The binder covers a mostly helical surface of the bacterial toxin Doc, where exposed aromatic and aliphatic side chains lie among acidic and basic ones. It is a 77-residue minibinder that makes most of its contacts through its first and third helices. All structures and binding effects described here are computed, not measured.

Target sequence: MSPVFLNPADVIQLHADQVEAFGGSRGIRDANLLASAVAQASITFGGTFLHEDLFAMAAAYLFHIAMNHPFVDGNKRTALAAAVVFLDLNGFTLPESSTERLYEATMAVAEGRMGKAALADVLRGLPFTAPSSGG

Starting binder sequence: MKITEKQRRVAVLFGIRMYKKYTGKEVSEEETRRHLASGNLSNRLLHRYALIGLLTLQPAMRDTGETSDDLIERRER

Modelled complex:
């Protein structure tokens, strides 16, 4: 079962929606850094995804968008939103009770205190609501 | 960090606005609050946007110097 991945256009839309609603400067600082950040989640080696599960892939979105700074403004919130949307598209819905932990982890990544692997572990431990399969 | 009622309301209004933008459909604040609180999968799109709104309103996540109260006031105009 293949994950549903975000492409750069999806991330650009997430950024635009948040900047329009909540303020901040518009614009992409570096489109190549954006594409590079987005591609990390689906990177393969020898035909196998490098990232071991959906949570590692979500962590890659958050980490690389936040650290590559592809937008003029809104990089942290767009990075977090991308990870949340990716998990939701793949059946892992985050409750609002997860917001404090997500905030803390995002800040830790942005400030250089948390690596991608540790971020994946944080995401794995969140209290997801999974859909029943067709039930 | 706790979510204030003002922050929750702004997140709910964002969810309603995005839902209308992308589906053309109206939805109440009460229904949206229910989706946000429960993660009700019957309207995942509404839940998604409301949750994004809630996350983006955290002070350190915003790139402006404006407070949540300023953003709420702007949205309500």
């Amino acid at each position: 079962m293949s994950p549903v991945f975000l492409n750069p256009a999806d991330v650009i839309q997430l950024h635009a929606d948040q900047v329009e609603a909540f303020g901040g400067s518009r614009g992409i600082r570096d489109a190549n850094l954006l594409a590079s950040a987005v591609a990390q989640a689906s990177i393969t080696f020898g035909g196998t995804f490098l990232h071991e599960d959906l949570f590692a892939m979500a962590a890659a979105y958050l980490f690389h968008i936040a650290m590559n700074h592809p937008f003029v403004d809104g990089n942290k919130r767009t990075a977090l939103a991308a990870a949340v949307v990716f998990l939701d598209l793949n059946g892992f819905t985050l409750p609002e009770s997860s917001t404090e932990r997500l905030y803390e982890a995002t800040m830790a990544v942005a400030e250089g205190r948390m690596g991608k692997a540790a971020l994946a572990d944080v995401l794995r431990g969140l209290p997801f609501t999974a859909p029943s399969s067709g039930g | 960090m706790k979510i204030t009622e003002k922050q929750r309301r702004v997140a709910v209004l964002f969810g309603i606005r995005m839902y209308k933008k992308y589906t053309g459909k109206e939805v109440s604040e009460e229904e949206t609050r229910r989706h946000l609180a429960s993660g009700n999968l019957s309207n995942r799109l509404l839940h998604r946007y409301a949750l994004i709104g809630l996350l983006t309103l955290q002070p350190a996540m915003r790139d402006t110097g404006e407070t949540s109260d300023d953003l709420i006031e702007r949205r309500e105009r």

Each trial mutates the parent, meaning the best design so far, and is compared with it. Target residues are marked as Doc's, and all others belong to the binder.

## Trial 1: positions 54 and 60

Leu54 to His with Ala60 to Phe is predicted to be damaging. In the parent, these helix 3 residues lie against Doc Glu96 and Thr99, and Doc Tyr103 and Met107, respectively. The variant cannot be placed reliably on the target, so its contacts offer no explanation.

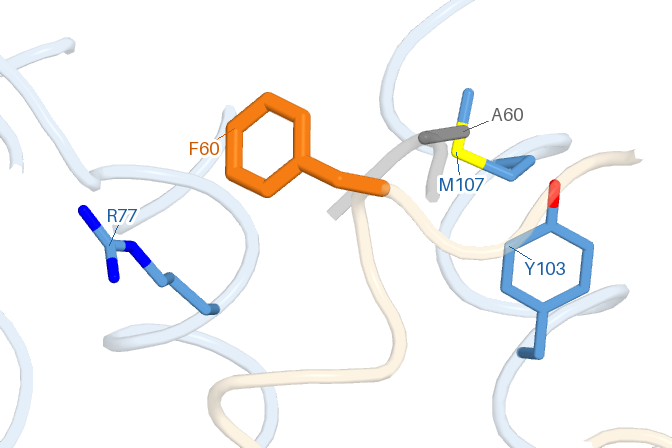
Ala60 to Phe, overlaid on the parent's pose, with the old side chain gray, the new one orange, and Doc Arg77, Tyr103 and Met107 blue. Throughout, dashed lines are the polar contacts of just the one model drawn; a bond that most other predictions lack is treated as absent in the text.

## Trial 2: positions 22 and 47

Combining Tyr22 to Thr with His47 to Glu is predicted to be damaging. The binder shifts, and position 22 in helix 1 trades a hydrogen bond to Doc Asp17 for contact with Doc Leu89. In helix 3, Glu47 loses the histidine's contacts with Doc Thr93 and Leu94. Either mutation could be responsible.

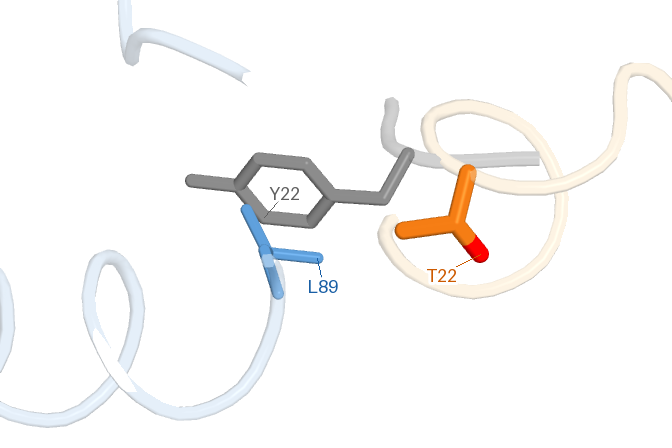
Tyr22 to Thr near Doc Leu89, with the parent overlaid on the new pose.

## Trial 3: position 41

The loop mutation Leu41 to Pro is predicted to be damaging. Leucine rests on Doc Thr93, whereas proline finds no lasting contact here. The binder moves, losing the salt bridges from Arg8 to Doc Glu96 and from Lys21 to Doc Asp17. Proline's restricted backbone may disturb the fit of this particular parent.

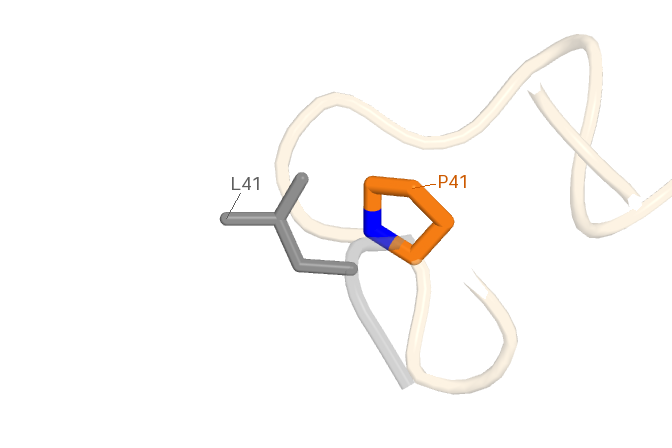
Leu41 to Pro, with the parent overlaid on the new pose.

## Trial 4: position 59

Pro59 to Ile is predicted to be strongly advantageous, and the variant becomes the parent. Proline makes no stable contact from this helix 3 site, but isoleucine packs against Doc Lys76, Arg77, Tyr103 and Thr106. Nearby, Arg62 reaches Doc Met107, and Asp63 no longer sits beside the like-charged Doc Asp73. Isoleucine probably helps both by covering the nonpolar parts of the surrounding side chains and by restoring the backbone hydrogen bond donor that proline denies a helix.

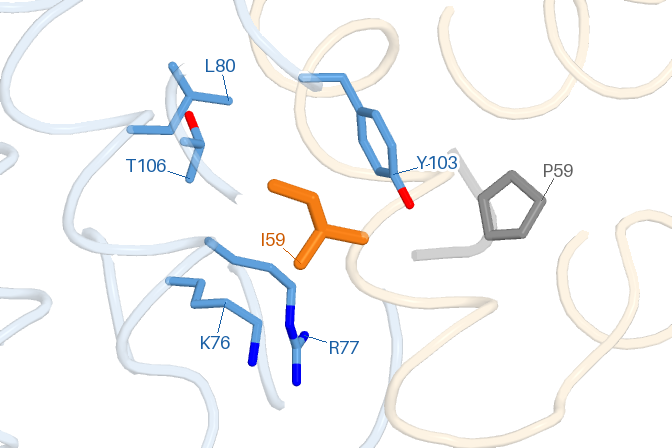
Pro59 to Ile among Doc Lys76, Arg77, Leu80, Tyr103 and Thr106, with the parent overlaid on the new pose.

## Trial 5: positions 41 and 66

Together, Leu41 to Pro and Glu66 to Tyr are predicted to be advantageous, and both are carried forward. Pro41 now keeps the contact with Doc Thr93. In another loop, Tyr66 packs against Doc Phe22, which glutamate only grazes. An aromatic ring plausibly suits that partner better than a charge does, but neither mutation is tested alone in this parent, so the credit cannot be divided.

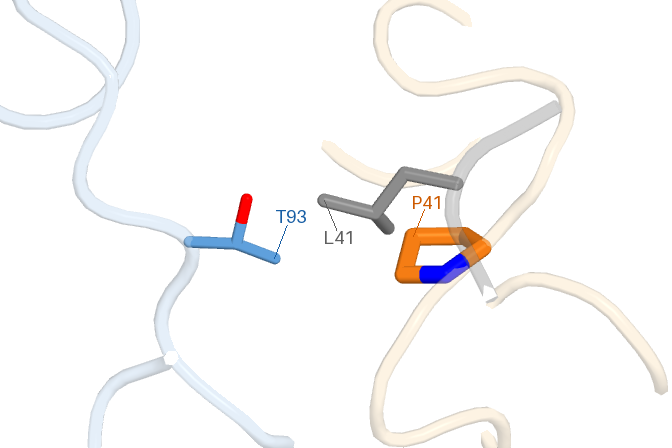
Leu41 to Pro beside Doc Thr93.

## Trial 6: position 36

Mutating Leu36 to Arg in helix 2 is predicted to be damaging. Leucine only brushes Doc Glu96, and arginine forms no salt bridge with it. The cost may be indirect, since changes elsewhere include loss of the Gly39 backbone hydrogen bond to Doc Thr129.

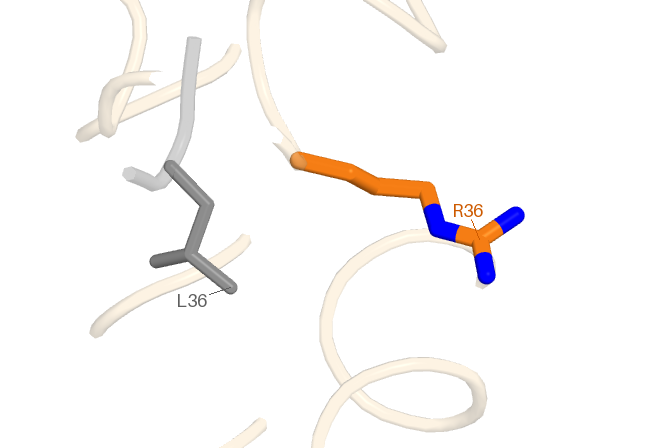
Leu36 to Arg, with the parent overlaid on the new pose.

## Trial 7: positions 22 and 71

The pairing of Tyr22 to His and Leu71 to Trp is predicted to be damaging. His22 keeps the hydrogen bond to Doc Asp17 but loses the one to Doc Gln13. In helix 4, Trp71 meets Doc Phe22 as leucine does, while Tyr66 loses contact with that ring. Crowding by tryptophan is a possible cause, though it is not isolated.

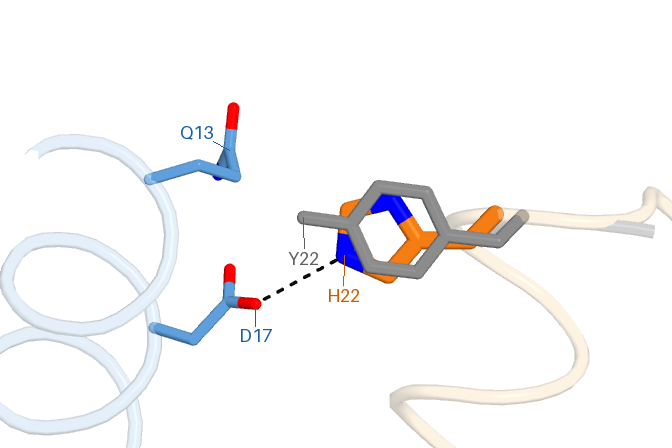
Tyr22 to His beside Doc Gln13 and Asp17.

## Trial 8: position 75

Arg75 to Leu is predicted to be advantageous and joins the parent. Arginine has no steady partner on the target, whereas leucine reaches from helix 4 to Doc Ala21. It probably extends the nonpolar cover around the neighboring Doc Phe22, outweighing a lost salt bridge between Arg17 and Doc Glu20.

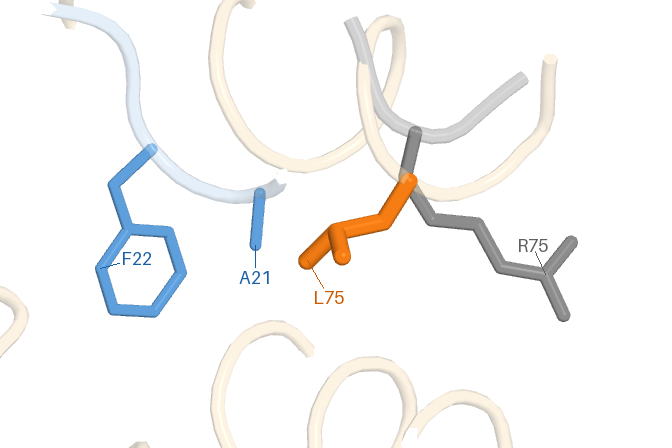
Arg75 to Leu beside Doc Ala21 and Phe22.

## Trial 9: position 37

Ala37 to Ser is predicted to be tolerated, leaving the parent unchanged. Both small side chains only skim Doc Glu96 from helix 2, so the added hydroxyl seems to have little to engage.

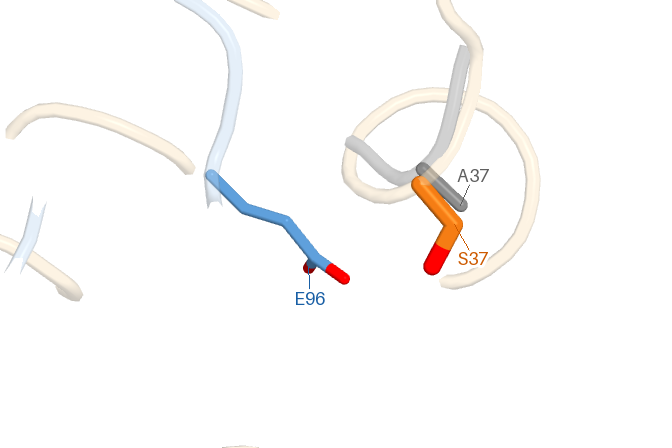
Ala37 to Ser near Doc Glu96.

## Trial 10: position 29

Shortening Glu29 to Asp is predicted to be damaging. Neither residue holds a target contact, although Tyr22 and Gly39 lose hydrogen bonds to Doc Gln13 and Thr129, respectively. Aspartate favors helices less than glutamate and might unsettle helix 2, but no local contact explains the result.

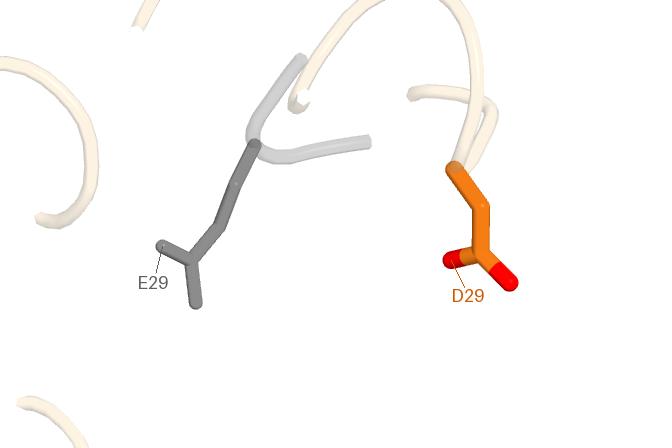
Glu29 to Asp, with the parent overlaid on the new pose.

## Trial 11: positions 1 and 62

Met1 to Asn and Arg62 to Phe are jointly predicted to be tolerated and are not kept. The terminal Asn1 gains contact with Doc Tyr103, while Phe62 stays against Doc Met107 but gives up arginine's hydrogen bond to that tyrosine. These changes may cancel, or both may be minor.

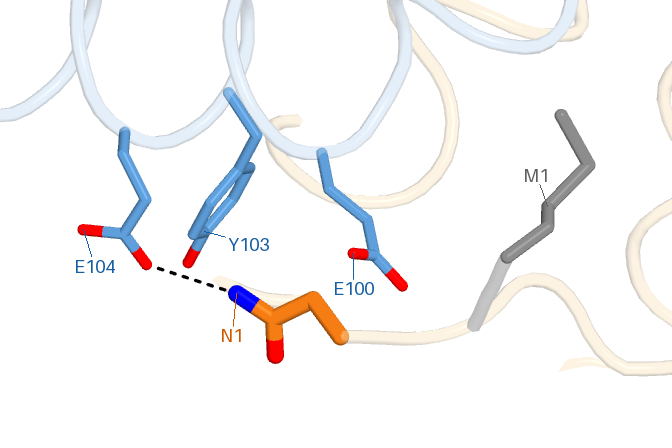
Met1 to Asn near Doc Glu100, Tyr103 and Glu104, with the parent overlaid on the new pose.

## Trial 12: position 22

Tyr22 to Glu is predicted to be tolerated, and the parent stands. Glutamate loses tyrosine's packing and hydrogen bonds with Doc Gln13 and Asp17. Those contacts therefore appear dispensable here, which cautions against blaming their loss for trials 2 and 7.

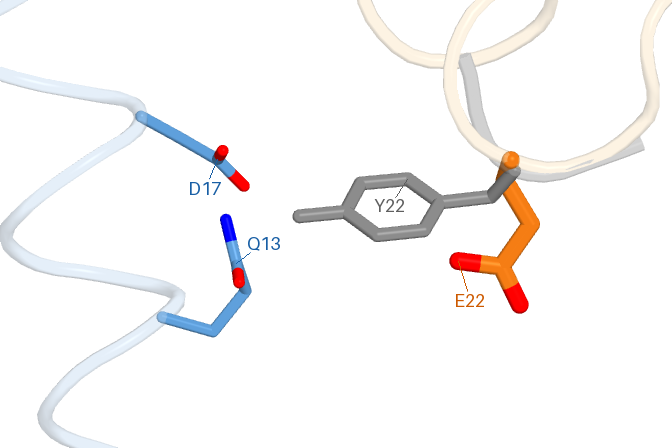
Tyr22 to Glu near Doc Gln13 and Asp17.

## Trial 13: positions 39 and 59

Gly39 to Asp with Ile59 to Met is predicted to be tolerated, without displacing the parent. The loop's hydrogen bond to Doc Thr129 comes from the backbone at position 39 and survives. Met59 retains isoleucine's partners and adds Doc Leu80, suggesting that this site accepts more than one hydrophobic shape.

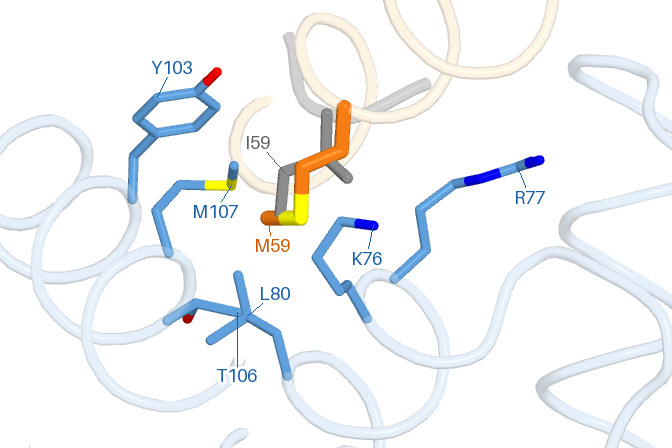
Ile59 to Met among Doc Lys76, Arg77, Leu80, Tyr103, Thr106 and Met107.

## Trial 14: positions 58 and 74

Changing Gln58 to Ile and Arg74 to Leu is predicted to be tolerated, and neither is retained. Position 58 still lies on Doc Tyr103. Leu74 keeps contact with Doc Phe22 but lacks arginine's hydrogen bonds to the backbone of Doc Val19, Glu20 and Ala21, so these seem nonessential in this pairing.

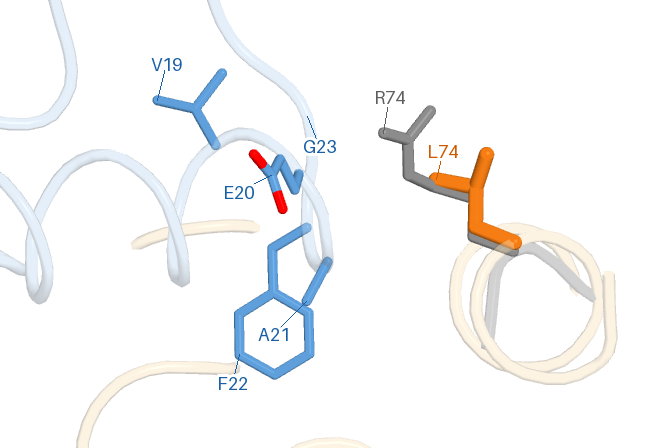
Arg74 to Leu beside Doc Val19 through Gly23.

## Trial 15: position 51

In helix 3, Leu51 to Tyr is predicted to be tolerated, so the parent remains. Beyond leucine's contact with Doc Leu94, tyrosine reaches Doc Val84, Pro95 and Thr99 and hydrogen bonds to Doc Ser98. The contacts do not explain why this larger footprint brings no gain.

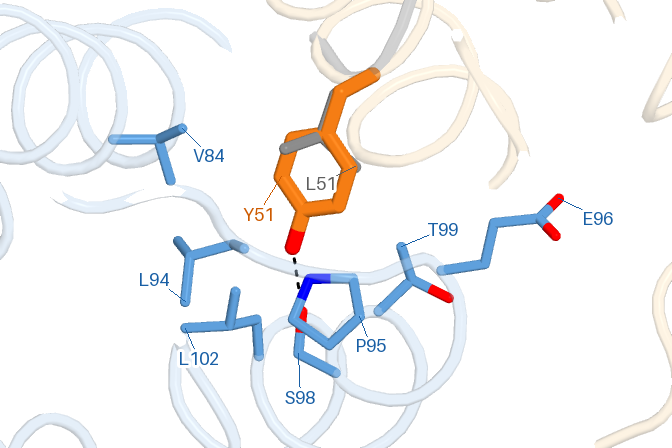
Leu51 to Tyr among Doc Val84, Leu94, Pro95, Ser98 and Thr99.

## Trial 16: position 47

His47 to Tyr is predicted to be tolerated but is not adopted. Histidine is only loosely engaged in this parent, while tyrosine lies against Doc Thr93 and hydrogen bonds to the Doc Leu94 backbone. Closer contact here apparently adds little.

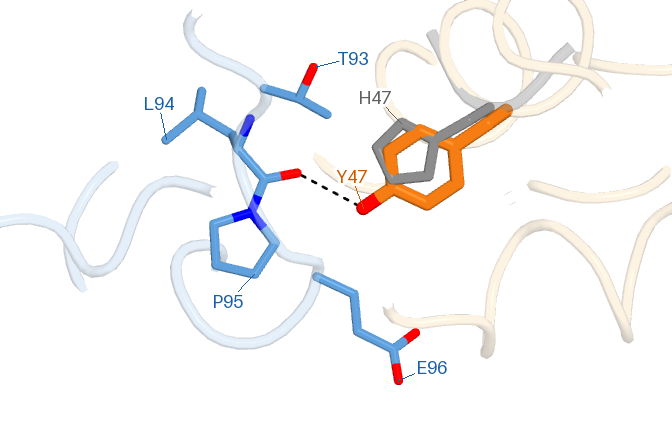
His47 to Tyr beside Doc Thr93 through Glu96.

## Trial 17: position 57

Leu57 to Gln is predicted to be tolerated, and the parent keeps leucine. Both residues touch Doc Phe22 from helix 3, with glutamine's methylene groups perhaps supplying enough nonpolar surface.

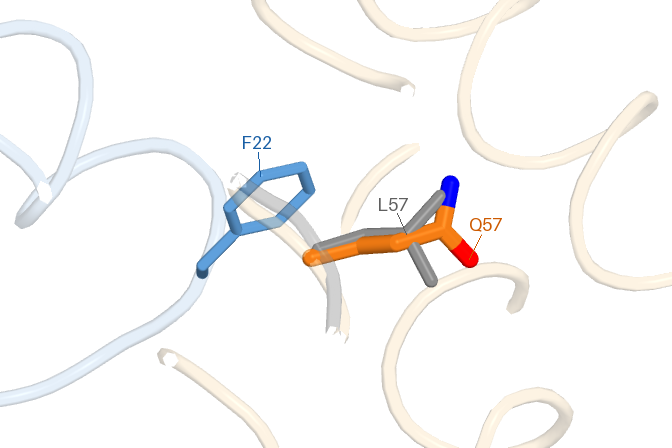
Leu57 to Gln beside Doc Phe22.

## The best design and the target's preferences

The best design is the trial 8 variant, carrying Leu41 to Pro, Pro59 to Ile, Glu66 to Tyr and Arg75 to Leu. Relative to the start, this set is predicted to be strongly advantageous, and its interface is modelled with confidence.

Final binder sequence: MKITEKQRRVAVLFGIRMYKKYTGKEVSEEETRRHLASGNPSNRLLHRYALIGLLTLQIAMRDTGYTSDDLIERLER

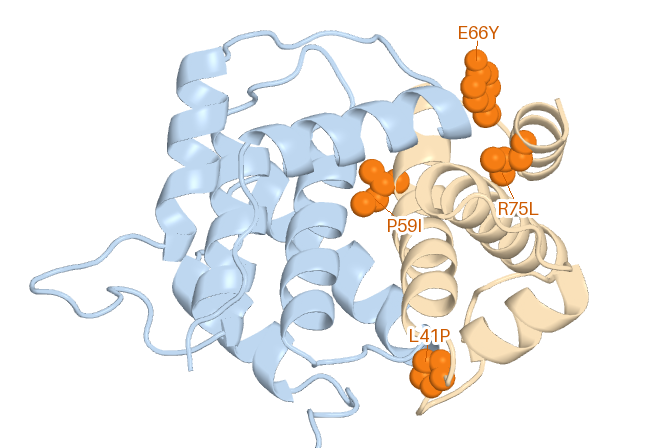
The final complex, with Doc pale blue, the binder pale orange and side chains that differ from the start as orange spheres.

The predictions most clearly favor a hydrophobic, helix-compatible residue at position 59, isoleucine or methionine, facing Doc Lys76, Arg77, Tyr103 and Thr106. They also favor nonpolar and aromatic cover over Doc Ala21 and Phe22, supplied by Leu75 alongside Val10, Phe14, Tyr66 and Leu71. The modelled interface further includes Ile52 and Leu55 against Doc Val85 and Val84, respectively, a hydrogen bond from Thr56 to Doc Gln18, and salt bridges from Arg44 and Arg48 to Doc Asp88, though no trial tests these.

Positions 37, 47, 51 and 57 allow some variation, and extra contacts there bring no predicted benefit. The predictions disfavor proline at 59, arginine at 36, aspartate at 29, and the pairs His54 with Phe60, Thr22 with Glu47, and His22 with Trp71. Proline at 41 depends on context: it is disfavored in the starting design but accepted alongside Ile59 and Tyr66.